# Reading an antibody interface with IscA

The starting design is an antibody Fv whose heavy and light variable domains sit against IscA, an iron-binding protein of Fe-S cluster assembly from Eubacteriales. All structures and binding outcomes here are computed predictions, with nothing measured in the laboratory.

Target sequence: MDEIYQIIEERIRQAGCMLDIRGCDIYAEIADFAEDKEDGTYIFMSKPSDNVVFEYKIDVMADNLNLSYIDINSPEGSCHIDFDN

Starting design: VH: QVQLVQSGAEVKKPGSSVKVSCKASGGSLSIYGLHWVRQAPGQGLEWMGGIGRFEARIDYNQRFKGRVTITADESTSTAYMELSSLRSEDTAVYYCARKGFFDYSSSYFDYWGQGTLVTVSS VL: DIVMTQTPLSLSVTPGQPASISCRSSQSVLEKYGLYFFHWYLQKPGQSPQLLIYFASIRYSGVPDRFSGSGSGTDFTLKISRVEAEDVGVYYCMQSRKGLLTFGQGTKLEIK

This is the structural model for those sequences.
């Protein structure tokens, strides 16, 4: 679990995102969204504040999740975090 | 920073209703993700219900059997909890608390209001 | 309903000594993809509750590193490596796995 959180945080930093975002919070959001979903690819949005929108693309599987990207839009700008490579 | 400021203490008679407010700083959508937790004197914490962050779905603890109504006013950034058919055992401090940063996470409460004492006595 | 059972219900500790609080859930709080939706709060005298540990083991911002959380399955533990006077209060565990959110009954920590 700690390794997954660190990977997410490292990719956020590498993408140059200015928001202080914890990997555990990202993982918890996609996991909670996906738990009752059938297998497939999903694009969903989260709006943690009035001016901040997260867009996620994930692949849901019975025993696994794949996070493809996060798009973050805020007053400070936009940020795209790619996880597929 | 998020601040949650609750309405003042109330004294109510059995059989009446009380409506507690919780004003959230940080914008009009800051009322989403607000939950209500109560604590009777000398007792533990009991979850009452809350408003979801994204879909604004309202969930209730069924132990209250429909006596709790949770609403919100986006224009004032204020959430409300109304408890009807009050009994003496409803005497408690009522807290509003904000569910974590994200919409879908069934997560922790990171910010809490100061609490509102409701006393039910004849 | 998921019942959360804390032990002990009361704890008296000499300053500088360790403390340990256990919490057991009546059902697993493990999410499908490996998260424990289990959290610890401290309510200091006269104050609102405050978050200490979330997802079983992660310290919330500003929480001293003498606090640690661990556990798996249905058994979880909060440890304080060296108790200080400011740690006095009631500690609550909470599960947030789907449906009804439930708290443990609380553990009162006092300085001896």

Numbering runs sequentially along each chain, not by an antibody scheme, and binder residues are marked heavy or light.

The Fv straddles an acidic target helix running from Cys24 to Glu35. From CDR-H3, heavy Phe101, Phe102 and Tyr104 cover one flank and the neighbouring strands. From CDR-L1, light Tyr33 lies between the helix and target Asn64 and Leu65. Light Glu31, Lys32, Arg97 and Lys98 surround target Glu35, while CDR-H1 reaches target Asp50. Each trial is compared with the working design, the best one found up to that point.

## Trial 1: heavy F54M

If we make heavy F54M, do we lose affinity? No, predicted affinity is about the same.

Heavy Phe54, in CDR-H2, only grazes target Met45 and Lys47, and methionine remains just as peripheral. Exchanging one loosely placed hydrophobic side chain for another probably changes little. The substitution is not kept.

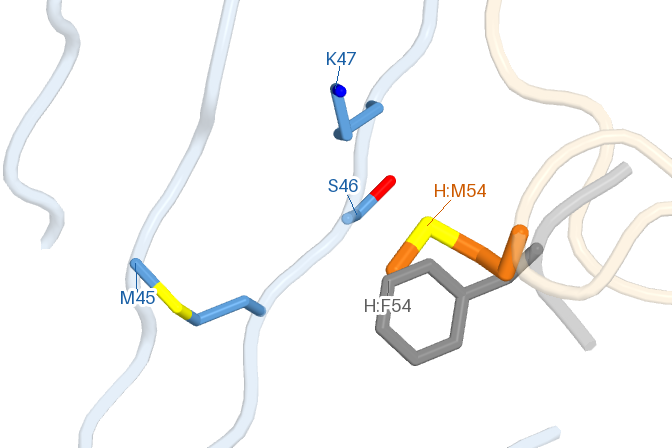
Heavy F54M is shown near target Met45, Ser46 and Lys47, with the old side chain gray, the new one orange and the target's residues blue. Each close-up shows one of several predicted models, with close polar atoms joined by dashes; the discussion ignores those that don't recur across predictions.

## Trial 2: heavy L29R, light E31H and F55M

Does heavy L29R with light E31H and F55M cost us anything in binding? Yes, predicted binding weakens, and the working design stays.

Heavy Leu29 meets target Asp50, light Glu31 rests on target Ala31, and light Phe55 covers target Cys24 and Ala28. The variant cannot be placed reliably, so its contacts are unknown and no single substitution can be blamed.

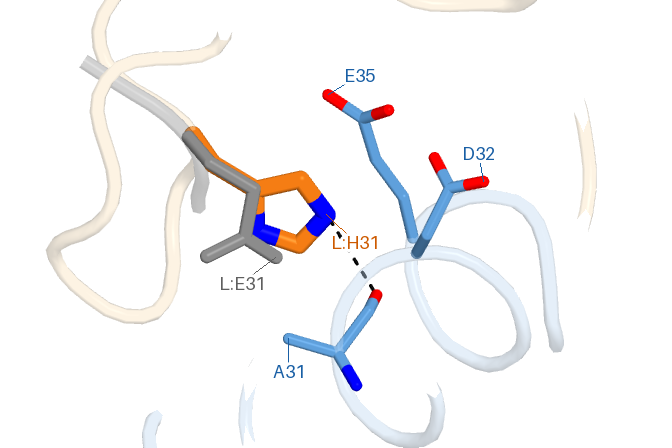
Light E31H is shown with target Ala31, Asp32 and Glu35.

## Trial 3: light L35I

The light L35I variant is a better binder than the working design: agree or disagree? Disagree; it is predicted to be about equal.

Light Leu35 lies against target Met1, Tyr27 and Ala28. Isoleucine trades target Met1 for Tyr5 and keeps the rest, suggesting that this hydrophobic patch accepts either branching pattern. The working design is unchanged.

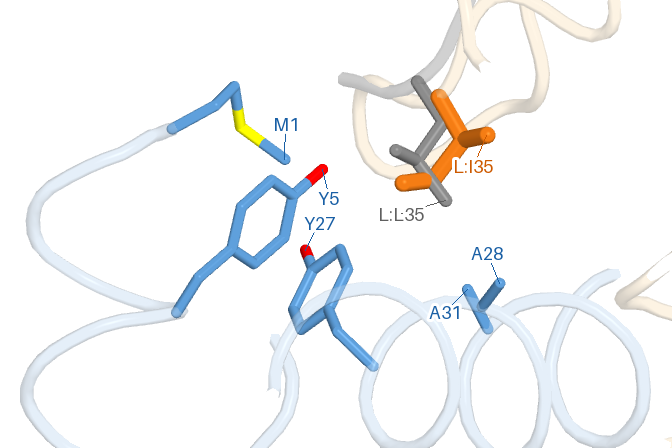
Light L35I is shown with target Met1, Tyr5, Tyr27 and Ala28.

## Trial 4: heavy S106K, light Y33E and S61D

If we make heavy S106K with light Y33E and S61D, do we lose affinity? Yes, predicted affinity falls steeply, and all three are dropped.

Heavy Ser106 merely brushes target Asp32, and light Ser61 has no stable contact. Light Tyr33, however, nestles among target Tyr27, Ala31, Ala34, Asn64 and Leu65. A carboxylate in that largely nonpolar site is a plausible cause, but it is not tested alone, and the variant has no dependable pose.

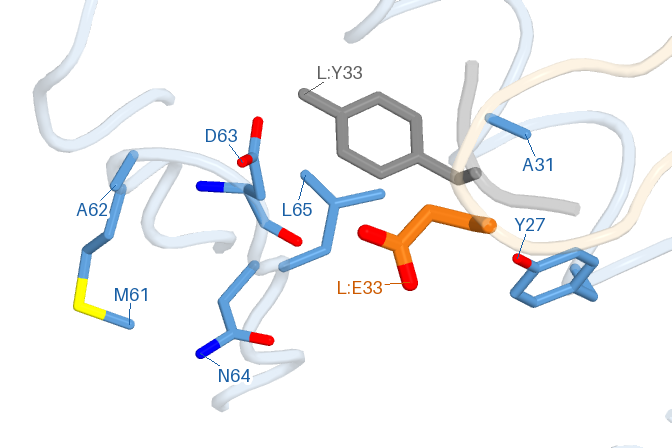
Light Y33E is shown with target Tyr27, Ala31, Met61, Asn64 and Leu65.

## Trial 5: heavy S30Y

Does heavy S30Y cost us anything in binding to the target? Yes, modelled binding is weaker, so serine stays.

Heavy Ser30 sits at the rim, just within reach of target Asp50. A bulky ring may crowd that loop, but the variant's placement is too uncertain for contacts to explain the loss.

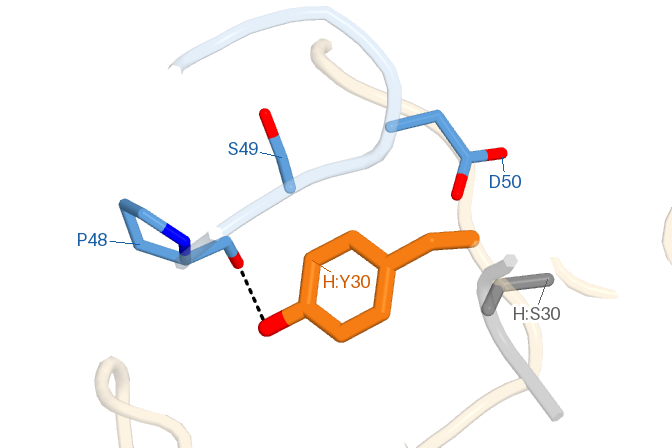
Heavy S30Y is shown with target Pro48, Ser49 and Asp50.

## Trial 6: heavy F101R, light R97Y and K98I

Heavy F101R with light R97Y and K98I makes a better binder: agree or disagree? Disagree; it is predicted to bind far worse and is set aside.

Heavy Phe101 rests against target Pro48 and Phe54, while light Arg97 and Lys98 form salt bridges with target Glu35. The variant, which has no reliable pose, puts a charge at the hydrophobic position and removes the bridging charges. Either could hurt, and this trial cannot separate them.

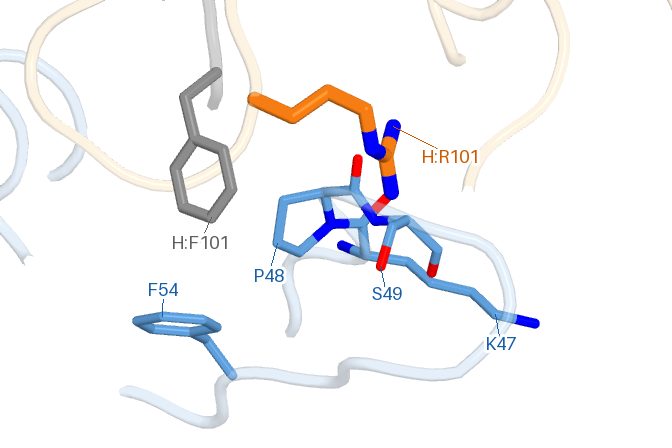
Heavy F101R, laid onto the earlier design's pose, is shown with target Lys47, Pro48, Ser49 and Phe54.

## Trial 7: light E31D

If we make light E31D, do we lose affinity? Yes, computed affinity drops sharply, and the substitution is discarded.

Light Glu31 touches target Ala31 but lies close to the like charge of target Glu35. Aspartate keeps that charge on a shorter arm, perhaps sacrificing packing without escaping repulsion. No trustworthy pose is available to confirm this.

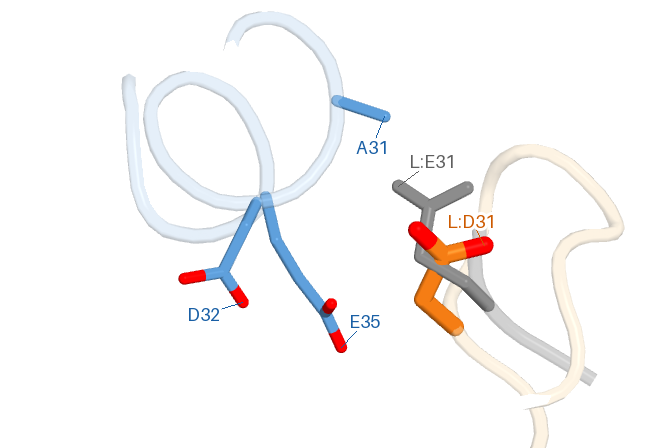
Light E31D is shown with target Ala31, Asp32 and Glu35.

## Trial 8: light E31N

Does light E31N cost us anything in binding? No, it gains predicted binding and joins the working design.

Light Asn31 still rests on target Ala31, and now hydrogen-bonds to that residue's backbone and to target Glu35. Asparagine is about the size of aspartate, so their opposite outcomes point to chemistry: a neutral amide can donate hydrogen bonds where a carboxylate is repelled.

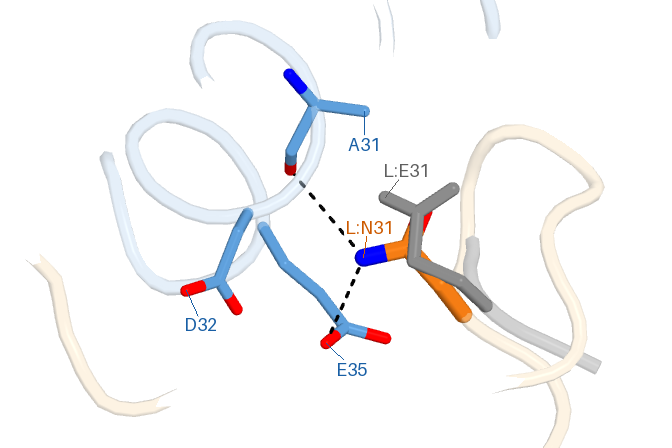
Light E31N is shown with target Ala31, Asp32 and Glu35.

## Trial 9: light L35I and R97Y

Light L35I with R97Y improves on the working design: agree or disagree? Agree; the variant is predicted to bind better, and both substitutions carry forward.

In this background light Leu35 contacts only target Ala28, whereas isoleucine also reaches target Tyr27. Light Tyr97 replaces the salt bridge to target Glu35 with a hydrogen bond and packing. L35I alone makes little difference in trial 3, which hints that tyrosine contributes, though the background has since changed. Trial 6 also contains R97Y, so a losing combination need not condemn each member.

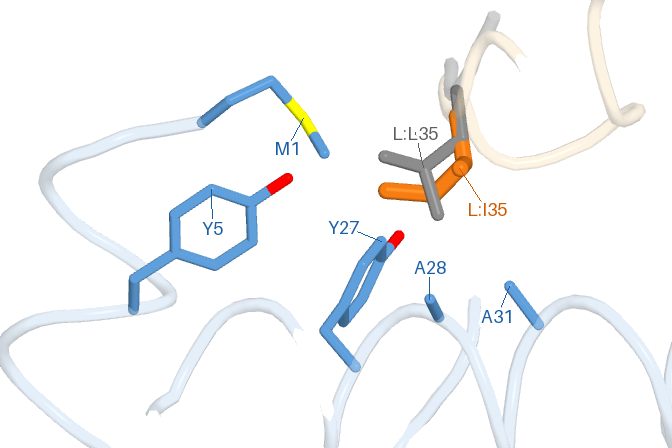
Light L35I is shown with target Met1, Tyr5, Tyr27 and Ala28.

## Trial 10: light Y33M

If we make light Y33M, do we lose affinity? Yes, predicted affinity falls a long way, and tyrosine stays.

Methionine preserves the backbone hydrogen bond to target Tyr27 and lies against target Tyr27, Ala31 and Leu65. It gives up tyrosine's contacts with target Ala34, Glu35 and Asn64. Hydrophobicity alone seems insufficient, probably because a broad ring fills this site better than a thin, flexible chain.

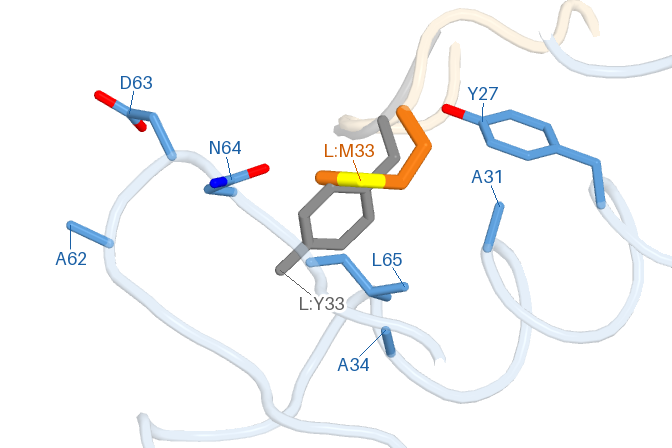
Light Y33M is shown with target Tyr27, Ala31, Ala34, Asn64 and Leu65.

## Trial 11: light F37R

Does light F37R cost us anything in binding? Yes, the predicted loss is large, and phenylalanine is retained.

Light Phe37 lies against target Asp32, so arginine might look like a natural salt-bridge partner. Yet the variant finds no convincing pose. The ring may provide a flat surface, or support for nearby loops, that an opposite charge cannot replace.

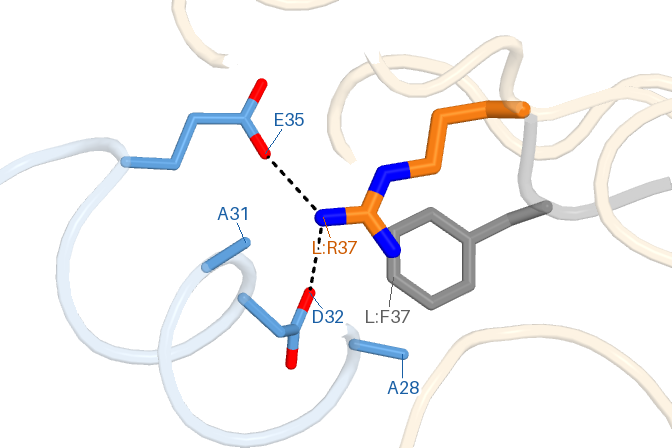
Light F37R is shown with target Ala28, Ala31, Asp32 and Glu35.

## Trial 12: heavy D103E, light R59D and K98R

Heavy D103E with light R59D and K98R makes a better binder: agree or disagree? Agree; modelled binding improves, and all three enter the working design.

Light Lys98 pairs with target Glu35, while arginine's broader charged group bridges to target Asp36 as well. Heavy Glu103 stays against target Ser46 but lacks aspartate's hydrogen bonds to target Glu29 and Lys47 in this model. Light position 59 only skims target Arg22 with either residue. The wider salt bridging could explain the gain, but no substitution is isolated.

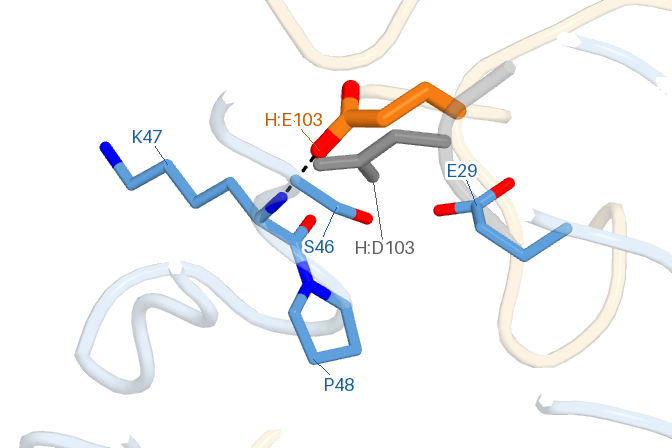
Heavy D103E is shown with target Glu29, Ser46, Lys47 and Pro48.

## Trial 13: heavy S28N, light L30K and Y54H

If we make heavy S28N with light L30K and Y54H, do we lose affinity? Yes, computed affinity falls, and none is kept.

Heavy position 28 and light position 30 have little or no contact before or after. At light framework position 54, histidine keeps tyrosine's hydrogen bond to target Arg22 but loses its packing against target Cys24. Light Asn31 also loses its hydrogen bond to target Glu35, so the harm may be direct, indirect or both.

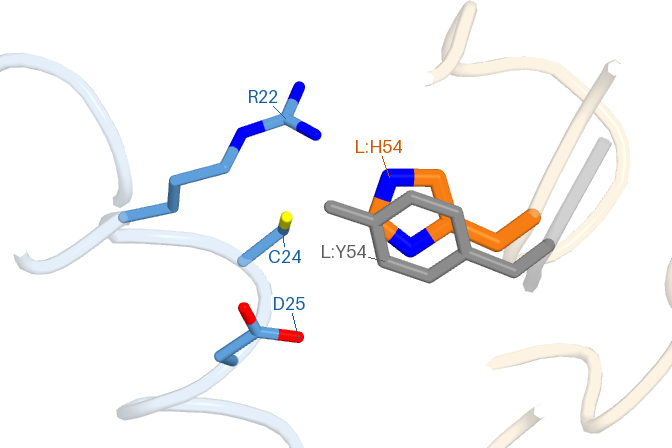
Light Y54H is shown with target Arg22, Cys24 and Asp25.

## Trial 14: heavy F54Y, F101G and S106G

Do heavy F54Y, F101G and S106G cost us anything in binding? No, predicted binding holds about level, and the working design stays as it is.

Heavy position 54 leaves target Met45, Ser46 and Lys47, heavy position 101 releases target Pro48 and Phe54, and heavy position 106 loses its hydrogen bond to target Asp32. Heavy Phe102 picks up target Pro48 and may partly compensate, but the contacts do not fully explain the tolerance.

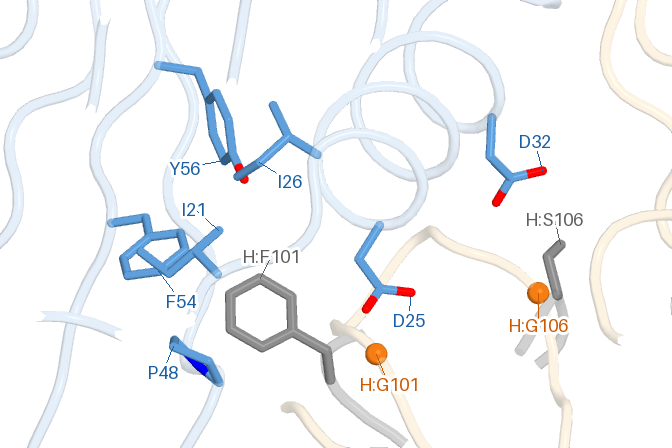
Heavy F101G and S106G are shown with target Asp25, Asp32, Pro48 and Phe54.

## Trial 15: heavy F102G

The heavy F102G variant is a better binder than the working design: agree or disagree? Agree; it is predicted to bind better and is adopted.

Heavy Phe102 lies across target Asp25, Ala28 and Glu29, whereas glycine makes only glancing contact. Heavy Phe101 now reaches target Ile21, and the backbones of heavy Leu29 and Ser30 gain hydrogen bonds to target Asp50. Removing a nonpolar ring from an acidic surface may relieve a mismatch and let its neighbours settle.

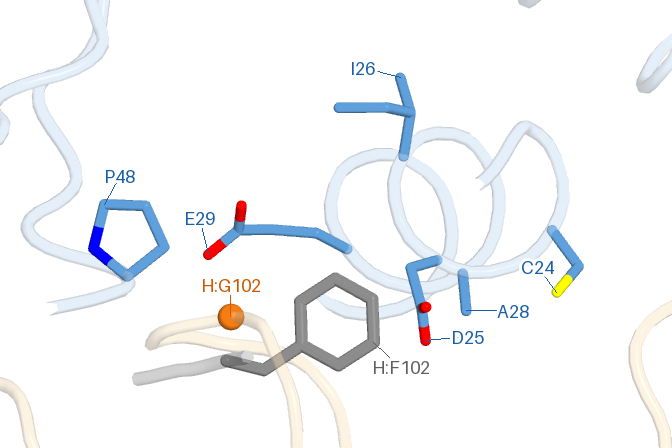
Heavy F102G is shown with target Asp25, Ala28, Glu29 and Pro48.

## Trial 16: heavy F101W, light F37T and R98Q

If we make heavy F101W with light F37T and R98Q, do we lose affinity? Yes, predicted affinity falls heavily, and the set is rejected.

Heavy Trp101 keeps phenylalanine's contacts and adds target Glu29. However, light Thr37 no longer reaches target Asp32, and light Gln98 offers target Glu35 a hydrogen bond in place of a salt bridge. Light Asn31 also loses its hydrogen bonds. The light-chain losses seem the likelier cause, although tryptophan cannot be cleared.

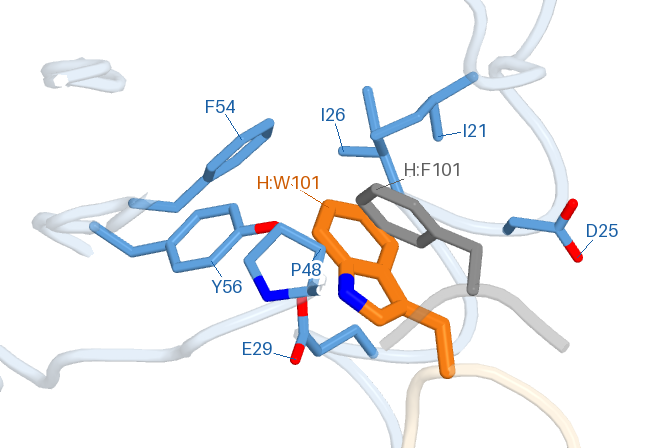
Heavy F101W is shown with target Ile21, Asp25, Ile26, Glu29, Pro48 and Phe54.

## The resulting design

The best design overall comes from trial 15 and is predicted to bind far better than the start. It carries heavy F102G and D103E with light E31N, L35I, R59D, R97Y and K98R.

Final design: VH: QVQLVQSGAEVKKPGSSVKVSCKASGGSLSIYGLHWVRQAPGQGLEWMGGIGRFEARIDYNQRFKGRVTITADESTSTAYMELSSLRSEDTAVYYCARKGFGEYSSSYFDYWGQGTLVTVSS VL: DIVMTQTPLSLSVTPGQPASISCRSSQSVLNKYGIYFFHWYLQKPGQSPQLLIYFASIDYSGVPDRFSGSGSGTDFTLKISRVEAEDVGVYYCMQSYRGLLTFGQGTKLEIK

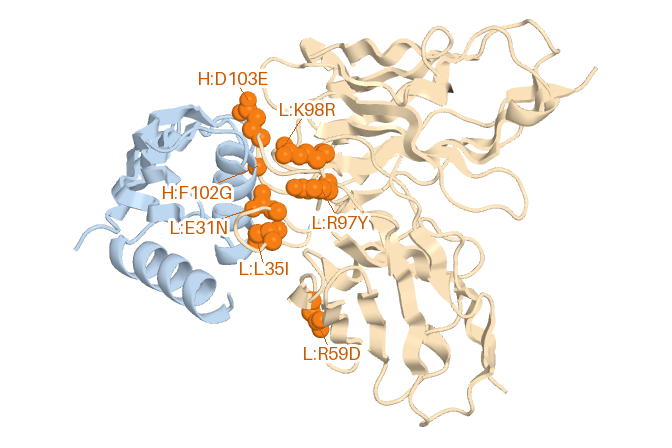
The final complex is shown with the target pale blue, the binder pale orange and the side chains that differ from the start as orange spheres.

## What this target wants from a binder

Along the target helix, the predictions favor aromatic rings at light Tyr33 and Phe37, with leucine or isoleucine at light position 35. Around target Glu35 they favor hydrogen-bond donors and a positive charge: light Asn31, Tyr97 and Arg98, of which only the asparagine is tested alone.

In CDR-H3, heavy Tyr104 lies against target Glu29, Phe33 and Phe44, though it is never varied. The favored arrangement places heavy Phe101 against target Ile21, Ile26, Pro48 and Phe54, with glycine beside it at heavy position 102. Adjacent rings there appear unnecessary.

The predictions argue against an acid at light position 31, giving up the rings at light positions 33 and 37, and tyrosine at heavy position 30. They also suggest that positive charge is no general remedy for this acidic surface, since even beside target Asp32 a phenylalanine fares far better than an arginine.